The target is a DUF7674 domain-containing protein from Pseudoalteromonas luteoviolacea.

Target sequence: MTSNQVVELVVSKCSLIADKWLEHRAFWGDSVAGVYNDINVVAHYLVELYELGQAGDFEAIFDAVESVLVKAEDEVKTLIIVGLFEDIQNIASHKVFSYEPFEKWLGPISRKYWHDIGVFWEQK

Starting binder sequence: MTREEKDERIHEWVGEGYEHQLEFLLKNYPEVVELMYEIINSDADEQTKEKAIYQILEAHRGEYIEWRKQ

Co-folded model of the target and the binder:
């Protein structure tokens, strides 16, 4: 599985972000956004959905992410951890609910990496 | 205006999710911080600025990732 396929997988699990995703793709047109840019946009959409109480797809999203993490090559694993998870944490940390509520949808491998992000920043 | 202040203005402009990469760039690639700040304050239209800034961030993502692995 490629990095672009990970982005498309997450989008495919969440119909509520489909229109916003199409707008993002249309904005870039023939230009290349980059996969880390794409995942940042998705992270913003997910935090917004949580804020609105519209997390009905989150179990399916994070179950798919967990399955990818189990088998992923380093490039894809890095995109999920340093991209998706780190972006969700950074975006949500500025909200009254913060990022801890997202833990309930994370599988065991995802939860480990999610917690490791905090450990990493404490050491820097 | 200091580079630290320019870095903060860039962060406010791009939104959340880039704060760690911007901190890395300020420390290790301050000329890139200067360039991004100048683009944001240029006469270009908003779409042109957005594409340029996010392409610069993506182009320097590899350096941030290598630093992050240390």
């Amino acid at each position: 599985m490629t990095s672009n396929q990970v982005v498309e997988l997450v989008v495919s699990k969440c119909s509520l972000i489909a229109d916003k995703w199409l707008e993002h793709r249309a904005f870039w047109g023939d230009s290349v956004a980059g996969v880390y840019n794409d995942i940042n946009v998705v992270a913003h959409y997910l935090v917004e959905l949580y804020e609105l109480g519209q997390a009905g797809d989150f179990e399916a999203i994070f179950d798919a992410v967990e399955s990818v993490l189990v088998k992923a090559e380093d490039e894809v694993k890095t995109l999920i951890i340093v991209g998706l998870f780190e972006d969700i944490q950074n975006i949500a940390s500025h909200k009254v609910f913060s990022y801890e509520p997202f833990e309930k949808w994370l599988g065991p491998i995802s939860r480990k990496y999610w917690h490791d992000i905090g450990v990493f920043w404490e050491q820097k | 205006m200091t580079r630290e202040e320019k870095d903060e203005r860039i962060h406010e402009w791009v939104g959340e999710g880039y704060e760690h990469q911007l901190e890395f760039l300020l420390k290790n690639y301050p000329e890139v911080v200067e360039l991004m700040y100048e683009i944001i304050n240029s006469d270009a239209d908003e779409q042109t600025k957005e594409k340029a800034i996010y392409q610069i961030l993506e182009a320097h993502r590899g350096e941030y990732i290598e630093w992050r692995k240390q």

Every structure and effect reported here rests on a model's prediction of the interface, not on measurement.

## E50K

Binder E50, in helix 4, rests against target F27. Against the starting design, the E50K variant wins on predicted affinity and becomes the working design. K50 touches the same ring, while binder Y64 loses contact with target W121. The edit reverses a charge, but the contacts do not explain the gain.

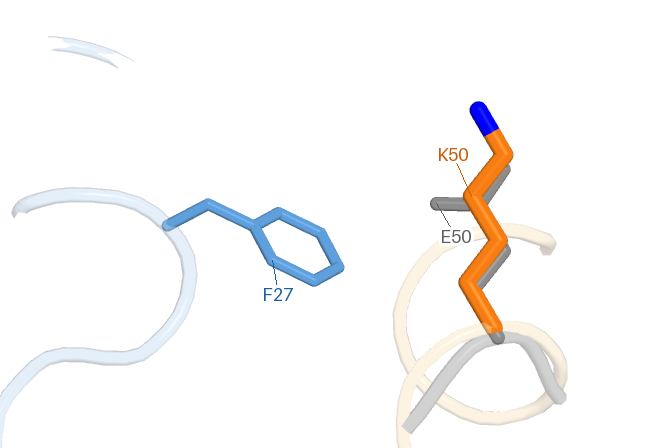
E50K beside target F27, with the old side chain in gray, the new one in orange and the target in blue. Each close-up shows one of several predicted models, with close polar atoms joined by dashes; the text follows the consensus of the predictions, so the two can differ.

## E58V

Binder E58, in helix 4, lies against target G34, Y36 and N37 and hydrogen bonds to the backbone of V35, Y36 and N37. The E58V variant is predicted to be a far weaker binder than the working design and is dropped. V58 keeps only the contact with target N37. A carboxylate suits the exposed backbone NH groups at the start of a helix, and valine probably fails because it cannot accept their hydrogen bonds.

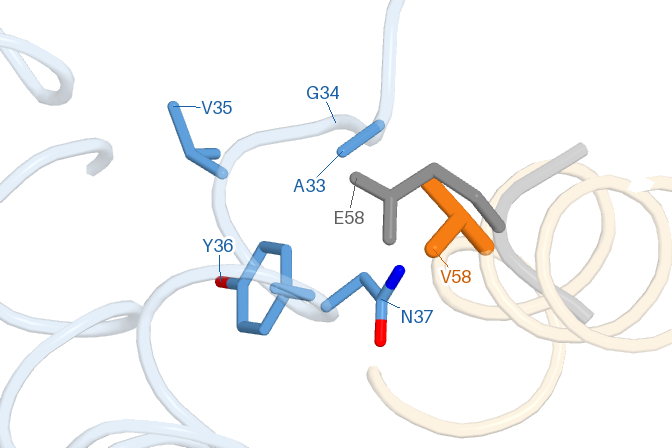
E58V with the target stretch from A33 to N37.

## E16M/E19P

Binder E16, in a loop, touches target I91 and H94, hydrogen bonds to H94, and bonds through its own backbone to target N40 and H44. Binder E19, in helix 2, touches target N90. If E16M/E19P is introduced, the predicted verdict for binding is severe impairment, so neither edit is kept. M16 only grazes target H94, while P19 still meets N90. The lost loop bonds or proline's constraint on the backbone could be responsible.

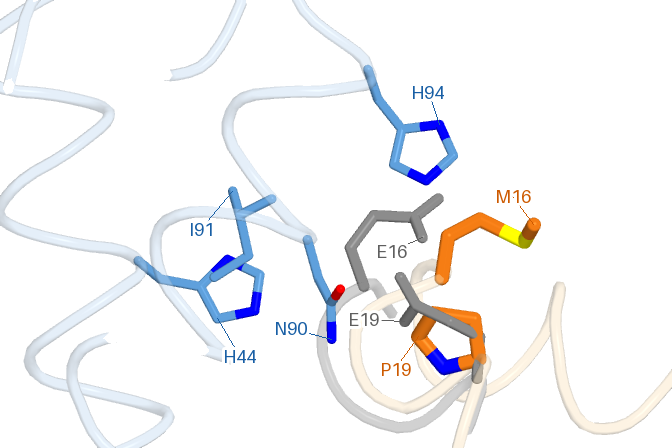
E16M/E19P with target H44, N90, I91 and H94.

## H20L/K50M

Binder H20, in helix 2, sits against target W121, and binder K50 against target F27. Bearing H20L/K50M, the binder is expected to bind less strongly, and the working design stands. L20 reaches target F120 as well as W121, and M50 stays on F27, but binder W67 loses its contact with target W121. Leucine may disturb the packing around this aromatic patch, though its effect cannot be separated from methionine's.

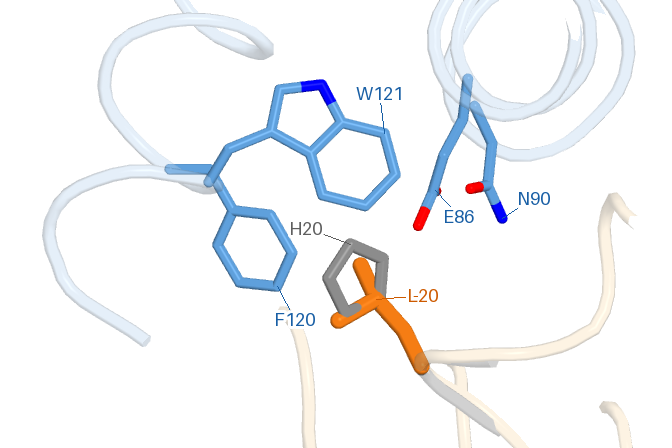
H20L with target E86, N90, F120 and W121.

## E16Y/R61M

Binder E16 links the loop to target N40, H44, I91 and H94. Binder R61, in helix 4, leans on target Y36 and hydrogen bonds to the backbone of V82. Against the working design, E16Y/R61M ties on predicted affinity and is not adopted. Y16 lies against target H94 and M61 against Y36, without the old hydrogen bonds. Contacts gained elsewhere may compensate: binder E19 bonds to target H94, and binder H20 and Y64 meet target E86 and V82, respectively.

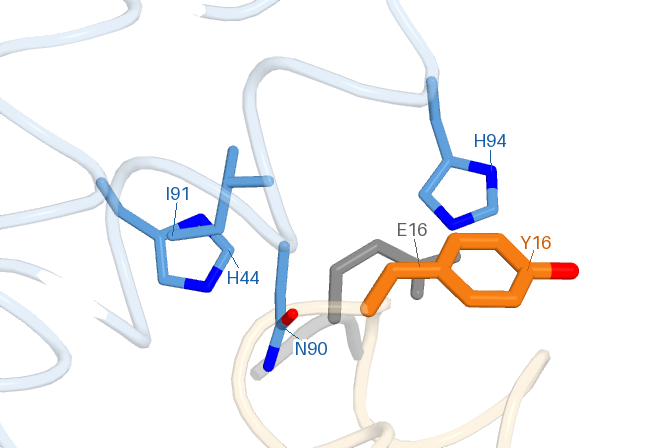
E16Y with target H44, N90, I91 and H94.

## K50Y/W67I

In helix 4, binder K50 touches target F27, and binder W67 lies against target W121 and K124. The K50Y/W67I variant is modelled as a much weaker binder than the working design and is discarded. Y50 stays on F27, but I67 makes no lasting contact, and binder E16 loses its backbone bond to target N40. The cost could come from losing the large indole, from adding bulk at position 50, or from the combination.

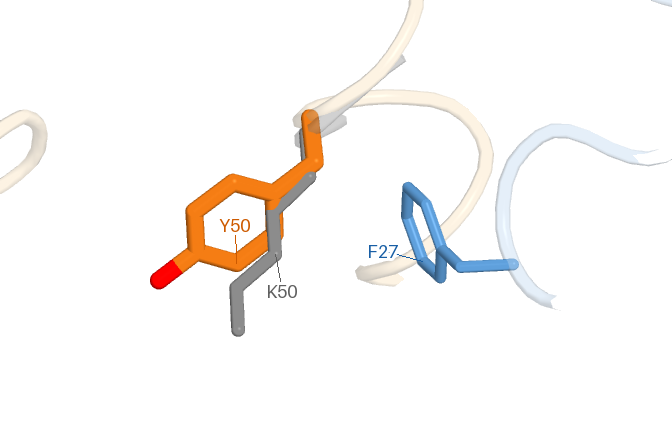
K50Y beside target F27.

## E58T

Binder E58 holds the target backbone from V35 to N37 through hydrogen bonds. With E58T, the computed verdict is a large impairment of binding, and glutamate stays. T58 bonds to the backbone of target A33 instead, and the backbone bonds from binder Y54 to target N37 and from binder E16 to target N40 disappear. Polarity alone seems insufficient, as a short hydroxyl side chain has neither the reach nor the charge of glutamate.

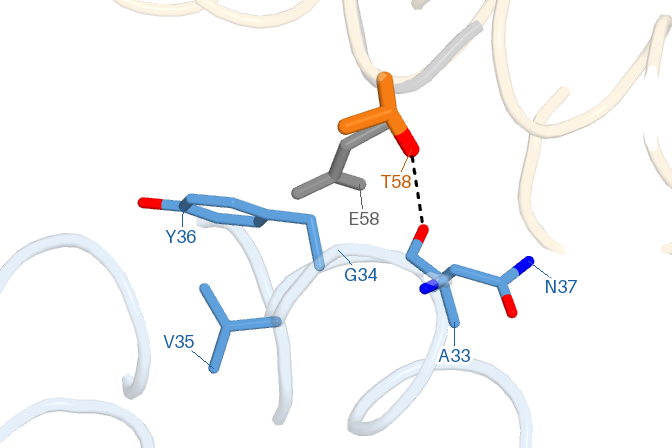
E58T with target A33, G34, V35, Y36 and N37.

## K51D

Binder K51, in helix 4, runs along target F27 and W28 and hydrogen bonds to the F27 backbone. Bearing K51D, the binder is predicted to bind far less strongly, so the edit is rejected. The model cannot place this design on the target reliably, leaving no new contacts to interpret. Aspartate plausibly lacks both things lysine offers here: a long aliphatic stem to cover the rings and a donor for a backbone carbonyl.

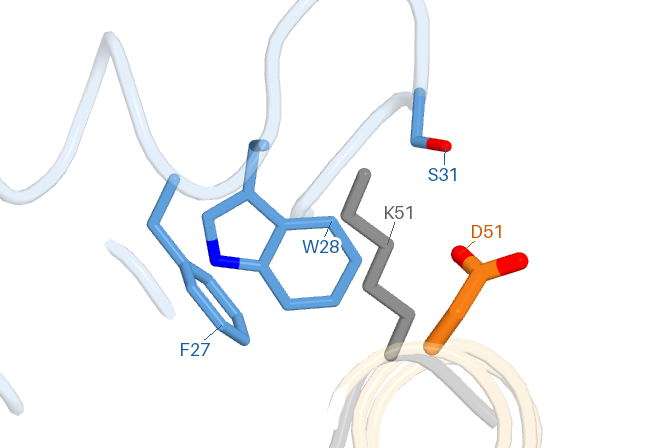
K51D with target F27, W28 and S31.

## W67V

Binder W67, near the end of helix 4, contacts target W121 and K124. Against the working design, W67V ties on modelled affinity and is not carried forward. V67 has no persistent contact with the target, so the tryptophan's packing appears dispensable. Losing it is therefore unlikely to explain the K50Y/W67I result alone; tyrosine, isoleucine itself or their pairing may matter there.

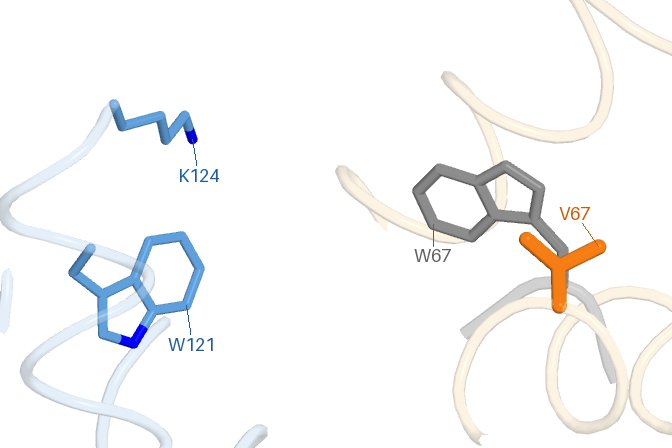
W67V with target W121 and K124.

## E16I/E19L

Binder E16 hydrogen bonds to target N40, H44 and H94 and touches I91, while binder E19 meets target N90. The E16I/E19L variant is a weaker binder than the working design in the prediction, and both edits are dropped. I16 rests on target I91 and H94 without hydrogen bonds, and L19 leaves N90 and only brushes H94. Greasy side chains may suit this largely polar patch poorly. However, E16Y/R61M loses the same loop bonds and ties, so their loss is not a full explanation.

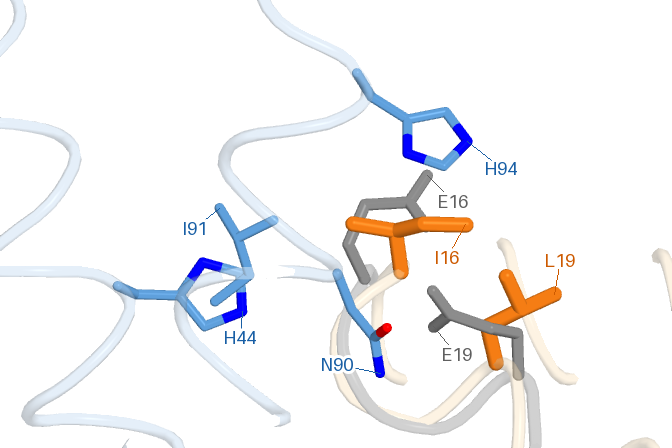
E16I/E19L with target H44, N90, I91 and H94.

## E58M

Binder E58 both covers target G34, Y36 and N37 and bonds to the adjoining backbone. If E58M is introduced, binding is expected to be impaired, and the working design is unchanged. M58 keeps the packing but not the hydrogen bonds. The penalty is smaller than with valine or threonine, suggesting that length recovers part of glutamate's contribution and that the rest needs its carboxylate.

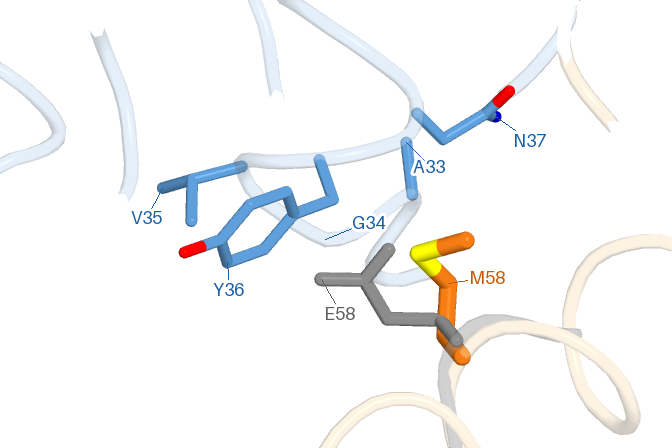
E58M beside target residues A33 to N37.

## Q47K

Binder Q47, early in helix 4, touches target F27. Bearing Q47K, the binder binds with about the same predicted strength, and glutamine is retained. K47 makes the same contact. Either side chain can lay methylene groups against the ring, so the group at the tip probably matters little.

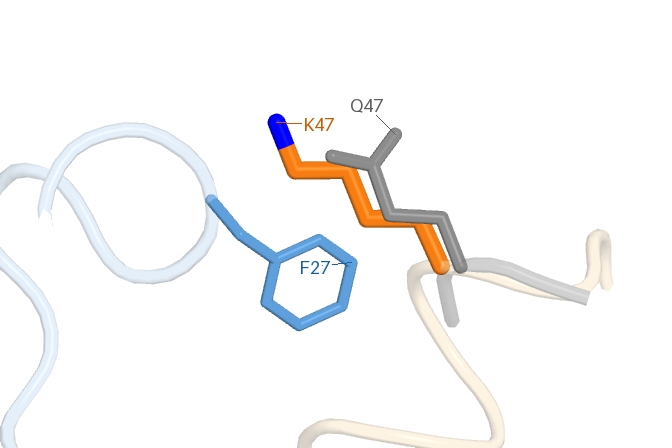
Q47K beside target F27.

## Y18T

Binder Y18, in helix 2, hydrogen bonds to target N37 and rests on N40. Against the working design, Y18T loses on computed affinity and is set aside. T18 has no bond to N37 and scarcely reaches N40, and binder E16 also loses its backbone bond to N40. Both side chains carry a hydroxyl, but tyrosine's ring likely supplies the reach and packing surface that these asparagines require.

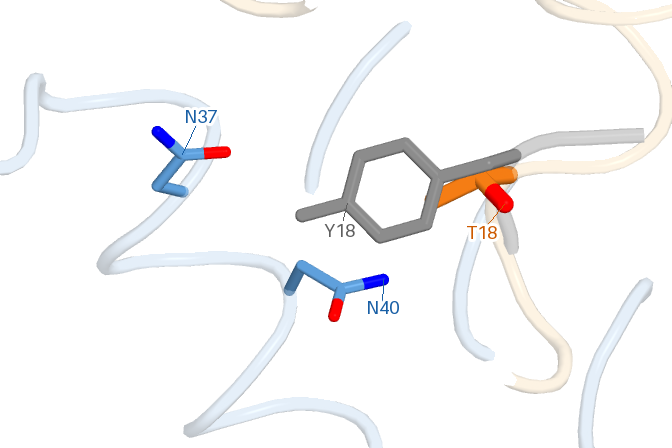
Y18T with target N37 and N40.

## E19S

Binder E19 lies against target N90 without hydrogen bonding to it. The E19S variant is predicted to be a stronger binder than the working design, and the edit joins E50K. S19 forms a hydrogen bond to N90, with no contact changes elsewhere. A small hydroxyl side chain seems to fit this amide better than the longer, charged glutamate.

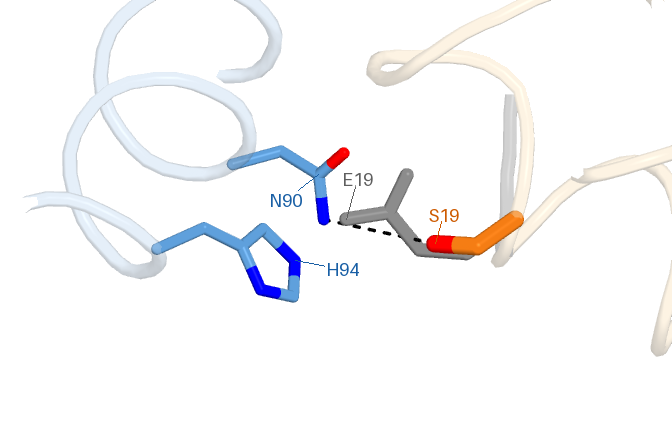
E19S with target N90 and H94.

## K27E

Binder K27, in helix 2, has no stable contact with the target. If K27E is introduced, the predicted verdict is essentially no change in binding, and the edit is left out. Binder E27 does not engage the target either, so the charge reversal is probably too remote to matter.

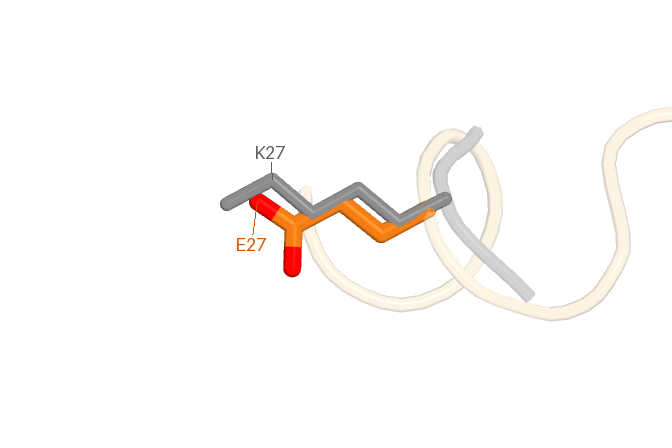
K27E on the binder, with no target residue near enough to draw.

## K50L/R61K

Binder K50 contacts target F27, while binder R61 touches target Y36 and bonds to the V82 backbone. Bearing K50L/R61K, the binder is expected to bind more strongly, and both edits enter the working design. L50 only skims F27, and K61 keeps Y36 but loses the bond to V82. Meanwhile, binder H20 gains packing against target E86, and binder Y64 against target V82 and E86. The benefit may lie in this closer fit nearby, but neither edit can be credited alone.

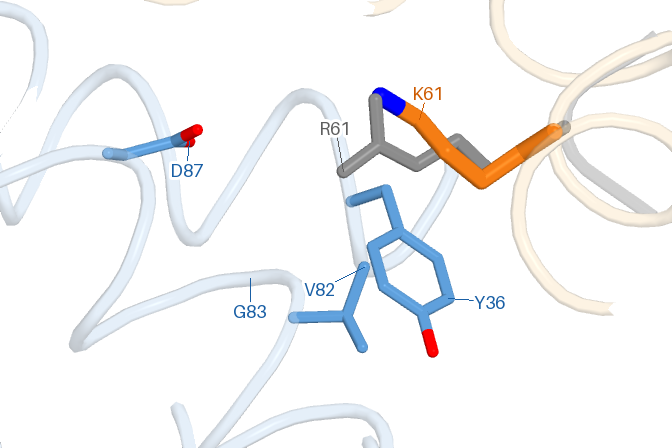
R61K with target Y36, V82, G83 and D87.

## The final design

The best design overall is E19S/K50L/R61K relative to the start, with leucine replacing the earlier K50. It is predicted to bind far more strongly than the starting design, and its interface is modelled with confidence.

Final binder sequence: MTREEKDERIHEWVGEGYSHQLEFLLKNYPEVVELMYEIINSDADEQTKLKAIYQILEAHKGEYIEWRKQ

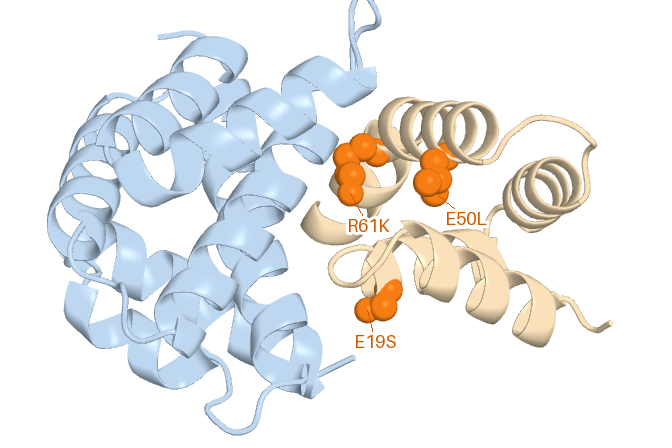
The whole final complex, with the target in pale blue, the binder in pale orange and the side chains that differ from the start as orange spheres.

## What the target wants

The predictions favor two anchors in binder helix 4. Position 58 does best with glutamate, which reaches the target backbone from V35 to N37; methionine is worse, and short, branched valine and threonine are far worse. Position 51 favors lysine, lying along target F27 and W28 and bonding to the backbone, and aspartate is to be avoided there.

In binder helix 2, the predictions favor hydrogen bonding groups at a suitable distance: a long tyrosine at 18 for target N37 and a short serine at 19 for target N90. They disfavor making binder positions 16 and 19 nonpolar together, as well as the pairs H20L/K50M and K50Y/W67I.

At binder position 50, lysine is preferred to glutamate, and leucine paired with K61 does better still. Binder positions 27, 47 and 67 each tolerate the one edit tested alone. Binder Y54, Q55, Y64, I65 and R68 also line the modelled interface, with R68 forming a salt bridge to target E86, but their importance is untested.